# Shaping an antibody against a SPOR domain protein

The target is a SPOR domain-containing protein from Achromobacter, possibly just one domain of it. Its site comprises an alanine-rich helix, the loop leading into it, and a second loop nearby. The binder is an antibody Fv, numbered sequentially along each chain. All structures and binding effects here come from computation, not experiment.

Target: ALALLEGRNAPASAPKPDTPKPAASKGNFVLQIAAYTTSEDAQSRRGKLHQAGVTNAFVEQATINGKQQYRLRVGPFPSREAAQAAQARLRTLGYDNGFIAVQ

Starting design: VH: EVQLQESGPGLAKPSQTLSLTCSVTGSSITSDFWNWIRKFPGNKLEYMGYISFSGSTYYNPSLKSQISITRDTSKNHYYLQLNSVTTEDTATYYCARPVPFLGPFGVWGTGTTVTVSS VL: DIVLTQSPASLPVSLGQRATISCRASKSVKLEKVNFLHWYQQKPGQPPKPLIYLASVADSGVPARFSGSGSGTDFTLNIHPVEEEDAATYYCQHSLSRPYTFGGGTKLEIK

The predicted pose of the binder on its target:
């Protein structure tokens, strides 16, 4: 199947953690595709996503159950439908474990 | 805010090479995919191709022997070149950036019209 | 290539009435439950403007009188009620796979 990543899709530029993008696709839906215990691991995976054409991937720091985690997310998307479309394309690249969140 | 602006010669003669420039502001062309689309006098739209954030290209197979897309990252410009044009290449040429991940073209330039005639 | 066939090519409509524009794809543009089919509005002297994406989602700022529906190969853009400012050419476009293609356009005219 053909995807729009890295010659298939056209993702947006990478945002800062917890900062929504000021672009035309501004919104409050994101995909969370992974979480890591270190910033270095999250940023490394973000870099690989960027190279694959997912340029709106970003890392967001959070504390869950008293533990610090670094969430790898893609977005923001202007609607749940847009996030679902991105999720469908990410599955063609092997990113099967994500979920849609609202920021 | 991302803005795109096309520029070109306005007029070309058959068999010449047509060269167009897209000037991009508000975003680096080393992010996203940067596209060319044209509209013919009969209002038909044709997707032509793109240059990616890494410099790789995709060309519509209908144009493959004719088209070249390049860029100058220091100027934040990307370019369209069409070889051996004919009157059938008369069109309004647009540069465009897609909506991230989804594929529709969310930001367009204002367009530049090129007439190919003797 | 996925061919998008729009009908009608020209659509005269009275103010306040409903305009219905059809787009048929030669192959499905659906991946999983998502339709990668989009609609644009283009007025003279302007570039195309996104209107509806993913078959049914209105772009930001698009009036509620515009709606999209359909799935797989058959899609519809509805405008109700038609207003003076809606006089334009409308295009469908798919982004499922390369090359991306556009429908032939539908010119909406106020009679």
């Amino acid at each position: 199947a053909l995807a729009l990543l890295e010659g298939r899709n056209a993702p947006a530029s990478a945002p800062k953690p917890d900062t929504p993008k000021p672009a035309a696709s501004k919104g409050n839906f994101v995909l969370q595709i992974a979480a890591y215990t270190t910033s270095e691991d999250a940023q490394s995976r973000r870099g690989k996503l960027h190279q694959a054409g997912v340029t709106n991937a970003f890392v967001e720091q959070a504390t869950i159950n008293g533990k610090q985690q670094y969430r790898l997310r893609v977005g923001p998307f202007p609607s749940r439908e847009a996030a679902q479309a991105a999720q469908a394309r990410l599955r063609t690249l092997g990113y099967d474990n994500g979920f849609i969140a609202v920021q | 805010e991302v803005q795109l602006q096309e520029s070109g010669p306005g007029l070309a003669k058959p068999s010449q090479t047509l060269s167009l420039t897209c000037s991009v502001t508000g975003s680096s062309i080393t992010s996203d995919f940067w596209n060319w689309i044209r509209k013919f006098p009969g209002n038909k739209l044709e997707y032509m191709g793109y240059i990616s954030f890494s410099g790789s290209t995709y060309y519509n197979p209908s144009l493959k022997s004719q088209i070249s897309i390049t860029r100058d990252t220091s100027k934040n410009h990307y370019y369209l070149q069409l070889n051996s044009v004919t009157t059938e290449d008369t069109a309004t040429y647009y540069c465009a950036r897609p909506v991230p991940f989804l594929g529709p073209f969310g930001v367009w330039g204002t367009g530049t019209t090129v007439t190919v005639s003797s | 290539d996925i061919v998008l066939t729009q009908s009608p090519a020209s659509l005269p409509v009275s103010l306040g009435q409903r305009a219905t524009i059809s787009c048929r794809a030669s192959k499905s543009v659906k991946l999983e439950k998502v339709n990668f089919l989009h609609w644009y509005q283009q007025k003279p002297g302007q570039p195309p403007k996104p209107l509806i994406y993913l078959a049914s989602v209105a772009d930001s700022g698009v009036p509620a009188r515009f709606s999209g529906s359909g799935s797989g190969t058959d899609f519809t853009l509805n405008i109700h009620p038609v207003e003076e400012e809606d006089a334009a050419t409308y295009y469908c476009q798919h982004s499922l796979s390369r090359p991306y293609t556009f429908g032939g356009g539908t010119k909406l005219e106020i009679k």

## Aromatic contacts and their neighbours

What does light-chain F36N/L54E/Y100E do to the starting design?

Prediction: The mutant is far less likely to bind, by the model, and has no reliable pose. Originally, light-chain Phe36 and Leu54 cover target Ala85, and Tyr100 touches target Leu4. Polar replacements probably suit these surfaces poorly, and the new Glu54 may repel target Glu81.

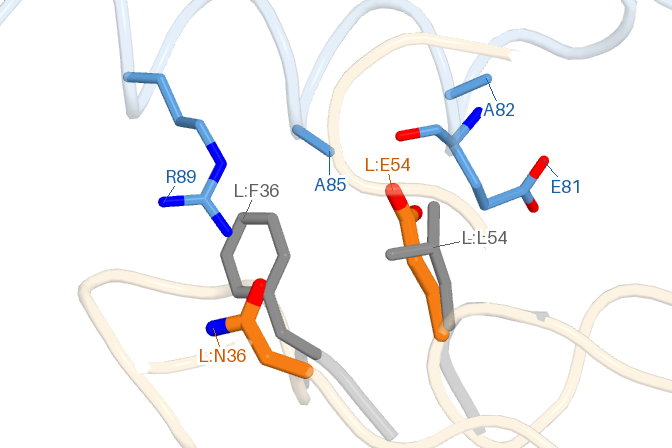
Light-chain L54E/F36N overlaid near target Glu81, Ala85 and Arg89, with old side chains gray, new ones orange and target residues blue. The close-ups each come from a single predicted structure, whose polar contacts are dashed; the discussion ignores those that don't recur across predictions.

How does heavy-chain F33N fare with light-chain L54I?

Prediction: The modelled interface deteriorates sharply. Heavy-chain Phe33 starts against target Glu6, and light-chain Leu54 against target Glu81 and Ala85. With no dependable mutant pose, the lost ring and the altered branching cannot be told apart.

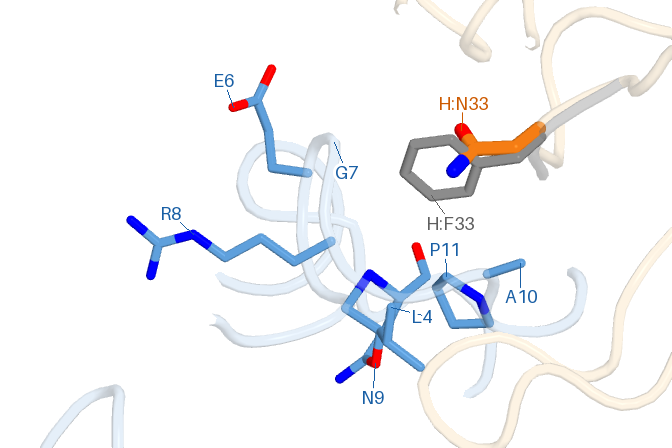
Heavy-chain F33N overlaid near target Glu6 and Gly7.

What follows from heavy-chain G103L with light-chain S95V?

Prediction: The pair is predicted to destabilize the complex. Heavy-chain Leu103 reaches target Pro78, but the pose shifts and light-chain position 95 loses its backbone hydrogen bond with target Arg89. Heavy-chain Phe53 also leaves target Gln51 and Gly53, so the losses seem to outweigh the new packing.

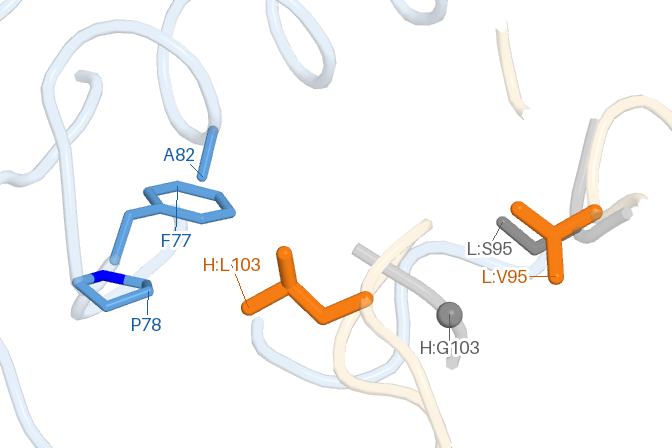
Heavy-chain G103L and light-chain S95V, with target Phe77, Pro78 and Ala82.

What about heavy-chain F33Y alone?

Prediction: Binding becomes less likely, by the model. The change adds only a hydroxyl to the ring beside target Glu6, yet no trustworthy pose emerges, leaving the cause unclear.

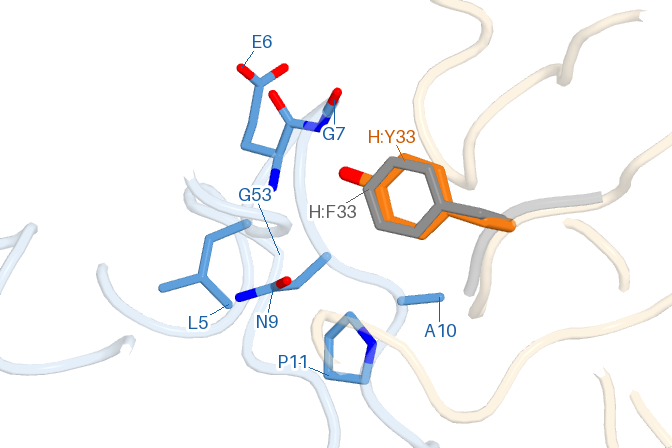
Heavy-chain F33Y overlaid near target Glu6 and Gly53.

## The heavy-chain loops

How does the complex respond to heavy-chain S54G/F101Q with light-chain S97F?

Prediction: The modelled interface deteriorates. Heavy-chain Phe101 ordinarily fills a largely nonpolar pocket that includes target Val54, Val74, Phe77, Ala86 and Leu90. In a shifted pose, glutamine hydrogen-bonds to target Asn56 but gives up Val74 and Leu90. The other two positions make little contact, so a polar group in this pocket is the likeliest cause.

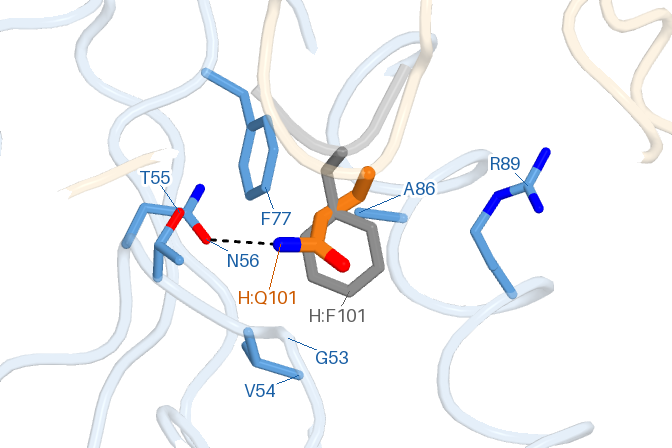
Heavy-chain F101Q among target Val54, Asn56, Phe77 and Ala86.

And to heavy-chain D32L/F101L with light-chain Y53N?

Prediction: The mutant is about as likely to bind, by the model. As the pose shifts, heavy-chain Leu101 holds target Val54 and Ala86, while Leu32 only grazes target Thr55. Light-chain Asn53 loses the tyrosine's hydrogen bond to target Ser79. Opposing effects may be cancelling.

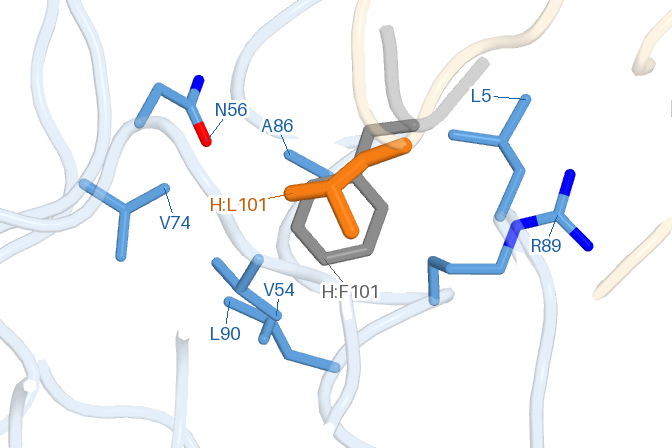
Heavy-chain F101L near target Val54, Ala86 and Leu90.

Does heavy-chain S54N matter?

Prediction: The complex is predicted to stay about as stable. The serine only brushes target Glu6, and asparagine finds no lasting partner, as expected at an interface's edge.

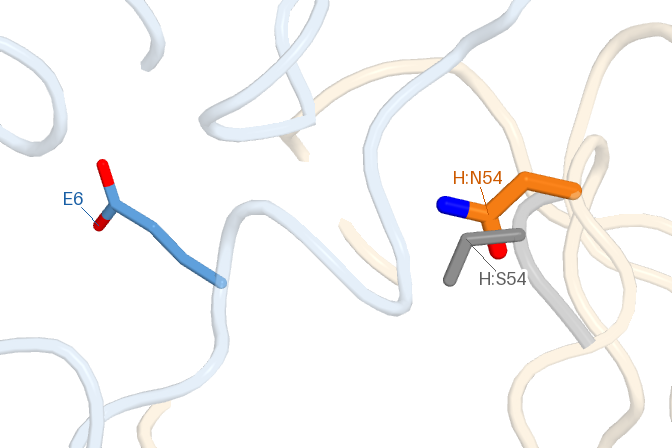
Heavy-chain S54N beside target Glu6.

What does heavy-chain F101L do by itself?

Prediction: The modelled interface improves, making this the best design so far. Leucine gives up target Leu5, Val74 and Phe77, but keeps Val54, Ala86, Arg89 and Leu90, along with the backbone hydrogen bond to Arg89. A compact, branched side chain apparently fits more comfortably than a flat ring. The earlier neutral result suggests that heavy-chain D32L, light-chain Y53N or both offset this gain.

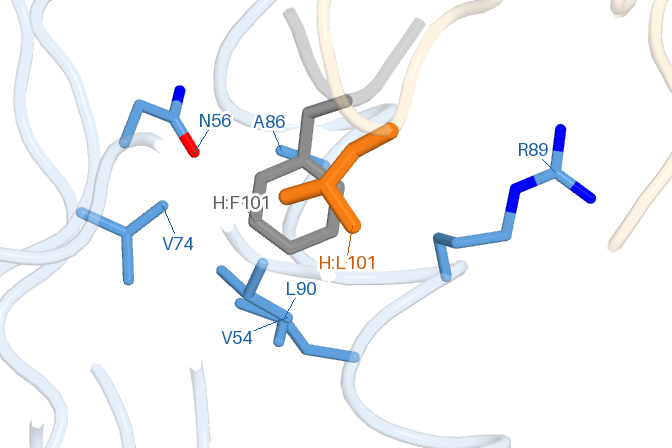
Heavy-chain F101L among target Val54, Ala86, Arg89 and Leu90.

With Leu101 in place, what comes of heavy-chain F33Y/P104D and light-chain S97N?

Prediction: Together they are predicted to stabilize the complex, and all three join the best design so far. Heavy-chain position 33 rests on target Gly53 before and after, and the other two make no steady contact, so the contacts leave the gain unexplained. F33Y now accompanies a gain after failing alone, which suggests that its effect depends on context.

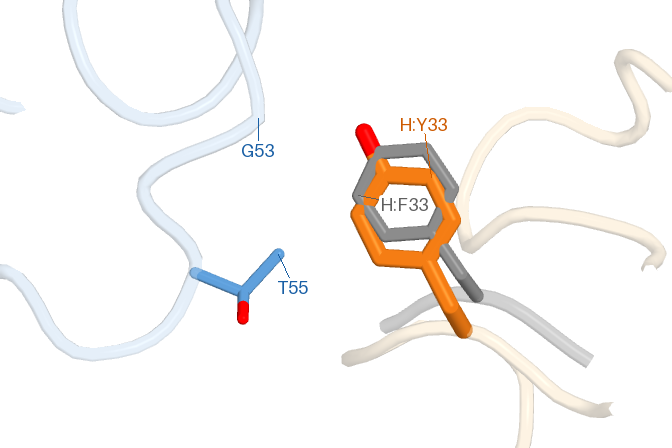
Heavy-chain F33Y beside target Gly53 and Thr55.

## The pocket and its rim

How do heavy-chain Y33H and light-chain E32D compare with the best design so far?

Prediction: The mutant is less likely to bind, by the model. Light-chain Asp32 preserves the salt bridge to target Arg91, but heavy-chain His33 only skims target Gly53. The pose shifts, and heavy-chain Asp32 loses a hydrogen bond to target Thr55. Either smaller side chain could be responsible.

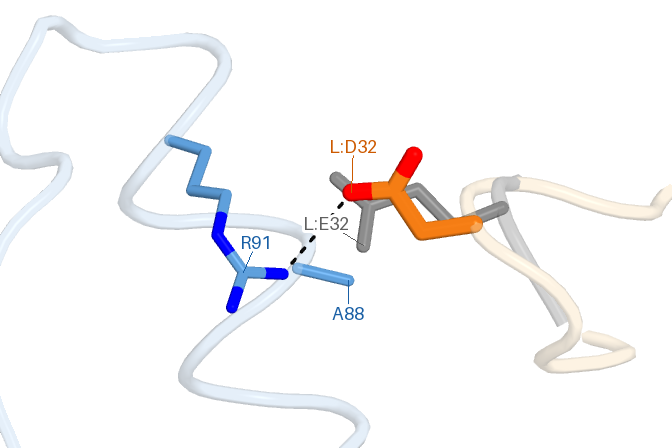
Light-chain E32D beside target Ala88 and Arg91.

What happens with heavy-chain L101Y?

Prediction: This change is predicted to destabilize the complex severely. The binder adopts a different pose, where tyrosine reaches target Leu49 but loses Ala86 and the backbone hydrogen bond to Arg89. A hydroxyl-bearing ring is probably too long and polar for the original fit.

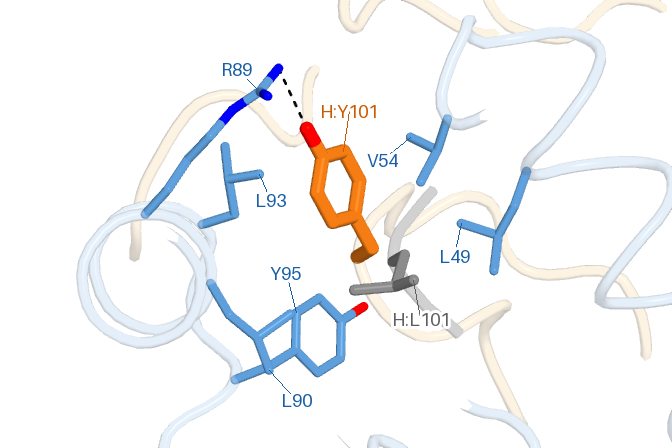
Heavy-chain L101Y near target Leu49, Val54, Arg89 and Leu90.

What is the effect of heavy-chain F53L/L102E?

Prediction: The modelled interface deteriorates badly, leaving no credible pose. Beforehand, heavy-chain Phe53 lies against target His50, Gln51, Gly53 and Thr55, while Leu102 covers target Phe77, Ala82, Ala85 and Ala86. Burying a charge on that nonpolar patch is plausibly costly, though this pair does not isolate it.

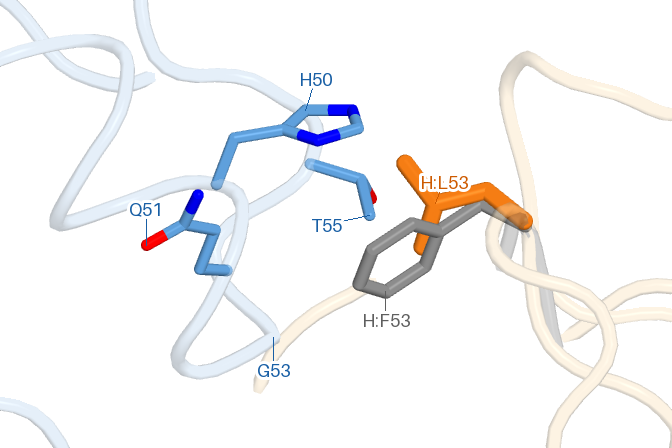
Heavy-chain F53L overlaid near target His50, Gln51, Gly53 and Thr55.

Where does heavy-chain Y33Q/L101W lead?

Prediction: By the model, it makes binding less likely. In a different pose, heavy-chain Gln33 trades target Gly53 for Leu93 and Tyr95. Heavy-chain Trp101 picks up the target's N-terminal residues but loses Val54, Ala86 and the backbone hydrogen bond to Arg89. As with tyrosine, bulk may push the binder out of position.

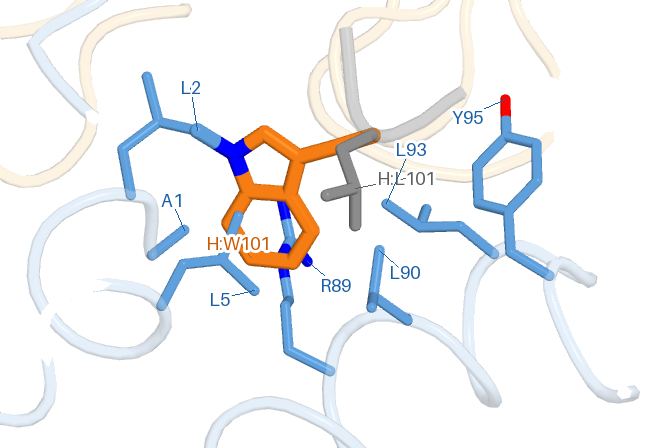
Heavy-chain L101W near target Leu2, Leu5, Arg89 and Leu90.

## The helix face and the adjoining loop

What results from heavy-chain R97G with light-chain L54P/S95G?

Prediction: The mutant is far less likely to bind, by the model, with no settled pose. Light-chain Leu54 normally touches target Glu81 and Ala85, and the Ser95 backbone bonds to target Arg89. Heavy-chain Arg97 has no steady target contact but may support its loop. Glycine and proline could disturb any of these loop shapes.

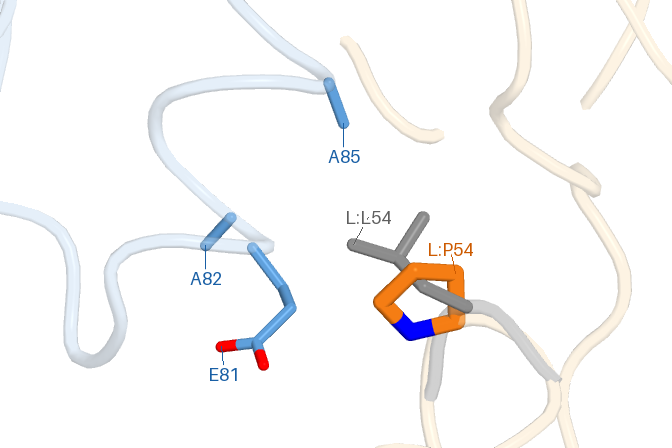
Light-chain L54P overlaid near target Glu81, Ala82 and Ala85.

How does heavy-chain D32E/F53L fare?

Prediction: The modelled interface improves, and this mutant becomes the best design so far. Heavy-chain Glu32 keeps the hydrogen bond to target Thr55, while Leu53 retains only target His50. The pose shifts, and heavy-chain Tyr33 gains hydrogen bonds to the backbone of target Gln51 and Gly53, plus packing on Thr55. The smaller leucine and longer acid may jointly let the tyrosine settle. Because F53L is tolerated here, L102E looks the likelier culprit in the earlier pair.

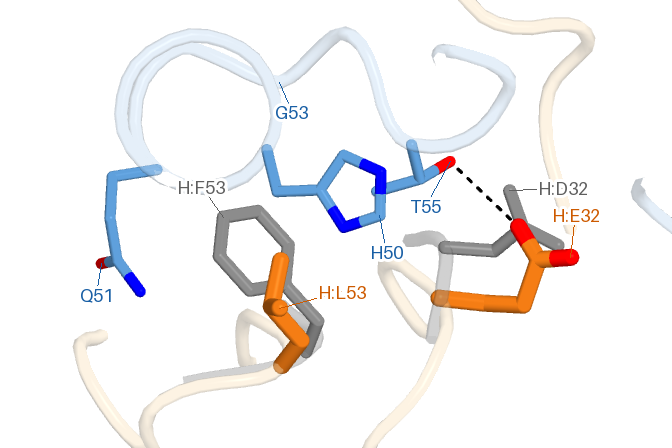
Heavy-chain F53L/D32E with target His50, Gln51, Gly53 and Thr55.

What does heavy-chain L102R do to that design?

Prediction: It is predicted to destabilize the complex. Leucine sits on target Ala82, Ala85 and Ala86, whereas arginine makes only glancing contacts in a shifted pose. Alanine methyl groups offer a charge no partner, which may explain why neither glutamate nor arginine fares well here.

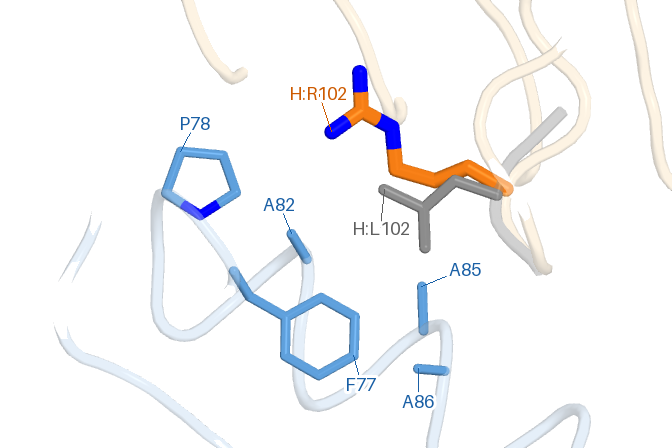
Heavy-chain L102R near target Pro78, Ala82, Ala85 and Ala86.

And heavy-chain L101S?

Prediction: The modelled interface deteriorates greatly. Serine keeps target Ala86 and the backbone hydrogen bond to Arg89, but loses the packing on Val54, Arg89 and Leu90. The pose shifts, and heavy-chain Leu102 slips off target Ala85 and Ala86. Filling the pocket appears to steady the neighbouring residue too.

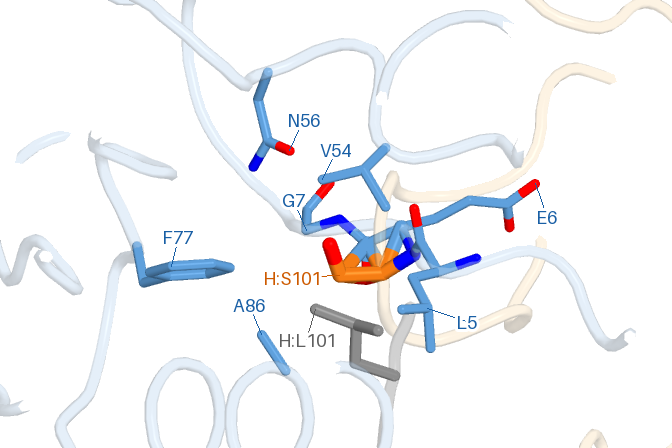
Heavy-chain L101S near target Val54, Phe77 and Ala86.

What about heavy-chain S54N with light-chain R98L?

Prediction: Predicted stability is essentially unchanged, and neither change is kept. Heavy-chain Asn54 maintains the serine's hydrogen bond to target Gln51 and adds some packing there. Light-chain position 98 has no steady contact either way.

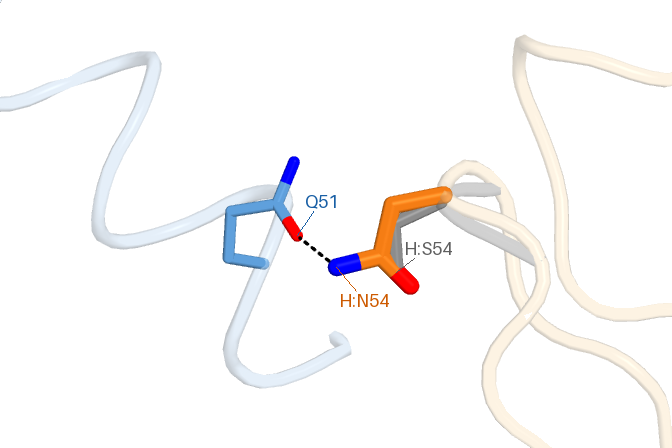
Heavy-chain S54N beside target Gln51.

## What the target wants

The best design overall carries heavy-chain D32E/F33Y/F53L/F101L/P104D and light-chain S97N. By the model, it is far more likely to bind than the start, and its interface is predicted with confidence.

Final design: VH: EVQLQESGPGLAKPSQTLSLTCSVTGSSITSEYWNWIRKFPGNKLEYMGYISLSGSTYYNPSLKSQISITRDTSKNHYYLQLNSVTTEDTATYYCARPVPLLGDFGVWGTGTTVTVSS VL: DIVLTQSPASLPVSLGQRATISCRASKSVKLEKVNFLHWYQQKPGQPPKPLIYLASVADSGVPARFSGSGSGTDFTLNIHPVEEEDAATYYCQHSLNRPYTFGGGTKLEIK

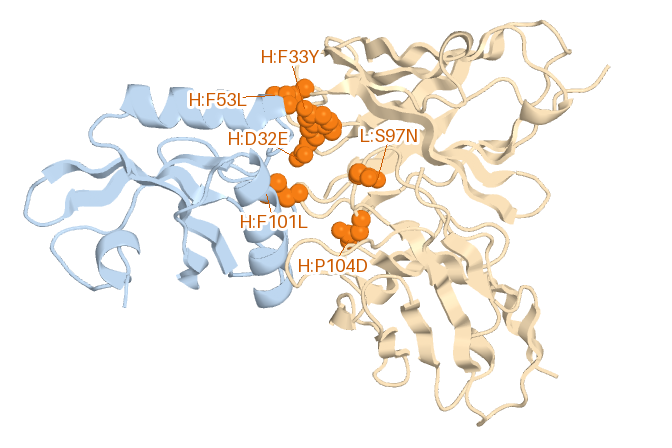
The final complex, with the target pale blue, the binder pale orange and changed side chains as orange spheres.

The predictions favor a medium-sized nonpolar residue at heavy-chain 101, between target Val54, Ala86, Arg89 and Leu90. Leucine does best, and phenylalanine is workable. A second leucine at heavy-chain 102 suits the helix's alanines.

Along the target's other loop, they favor the combination of heavy-chain Glu32, Tyr33 and Leu53, with hydrogen bonds to target Thr55 and the backbone of Gln51 and Gly53. Heavy-chain 54 accepts serine or asparagine.

The favored designs also keep light-chain Phe36 and Leu54 on target Ala85, light-chain Glu32 paired with target Arg91, and the light-chain Ser95 backbone bonded to target Arg89, although none of these is tested alone. The predictions argue against charge at heavy-chain 102, against small, polar or oversized side chains at heavy-chain 101, and against polar replacements for the light-chain residues covering the helix.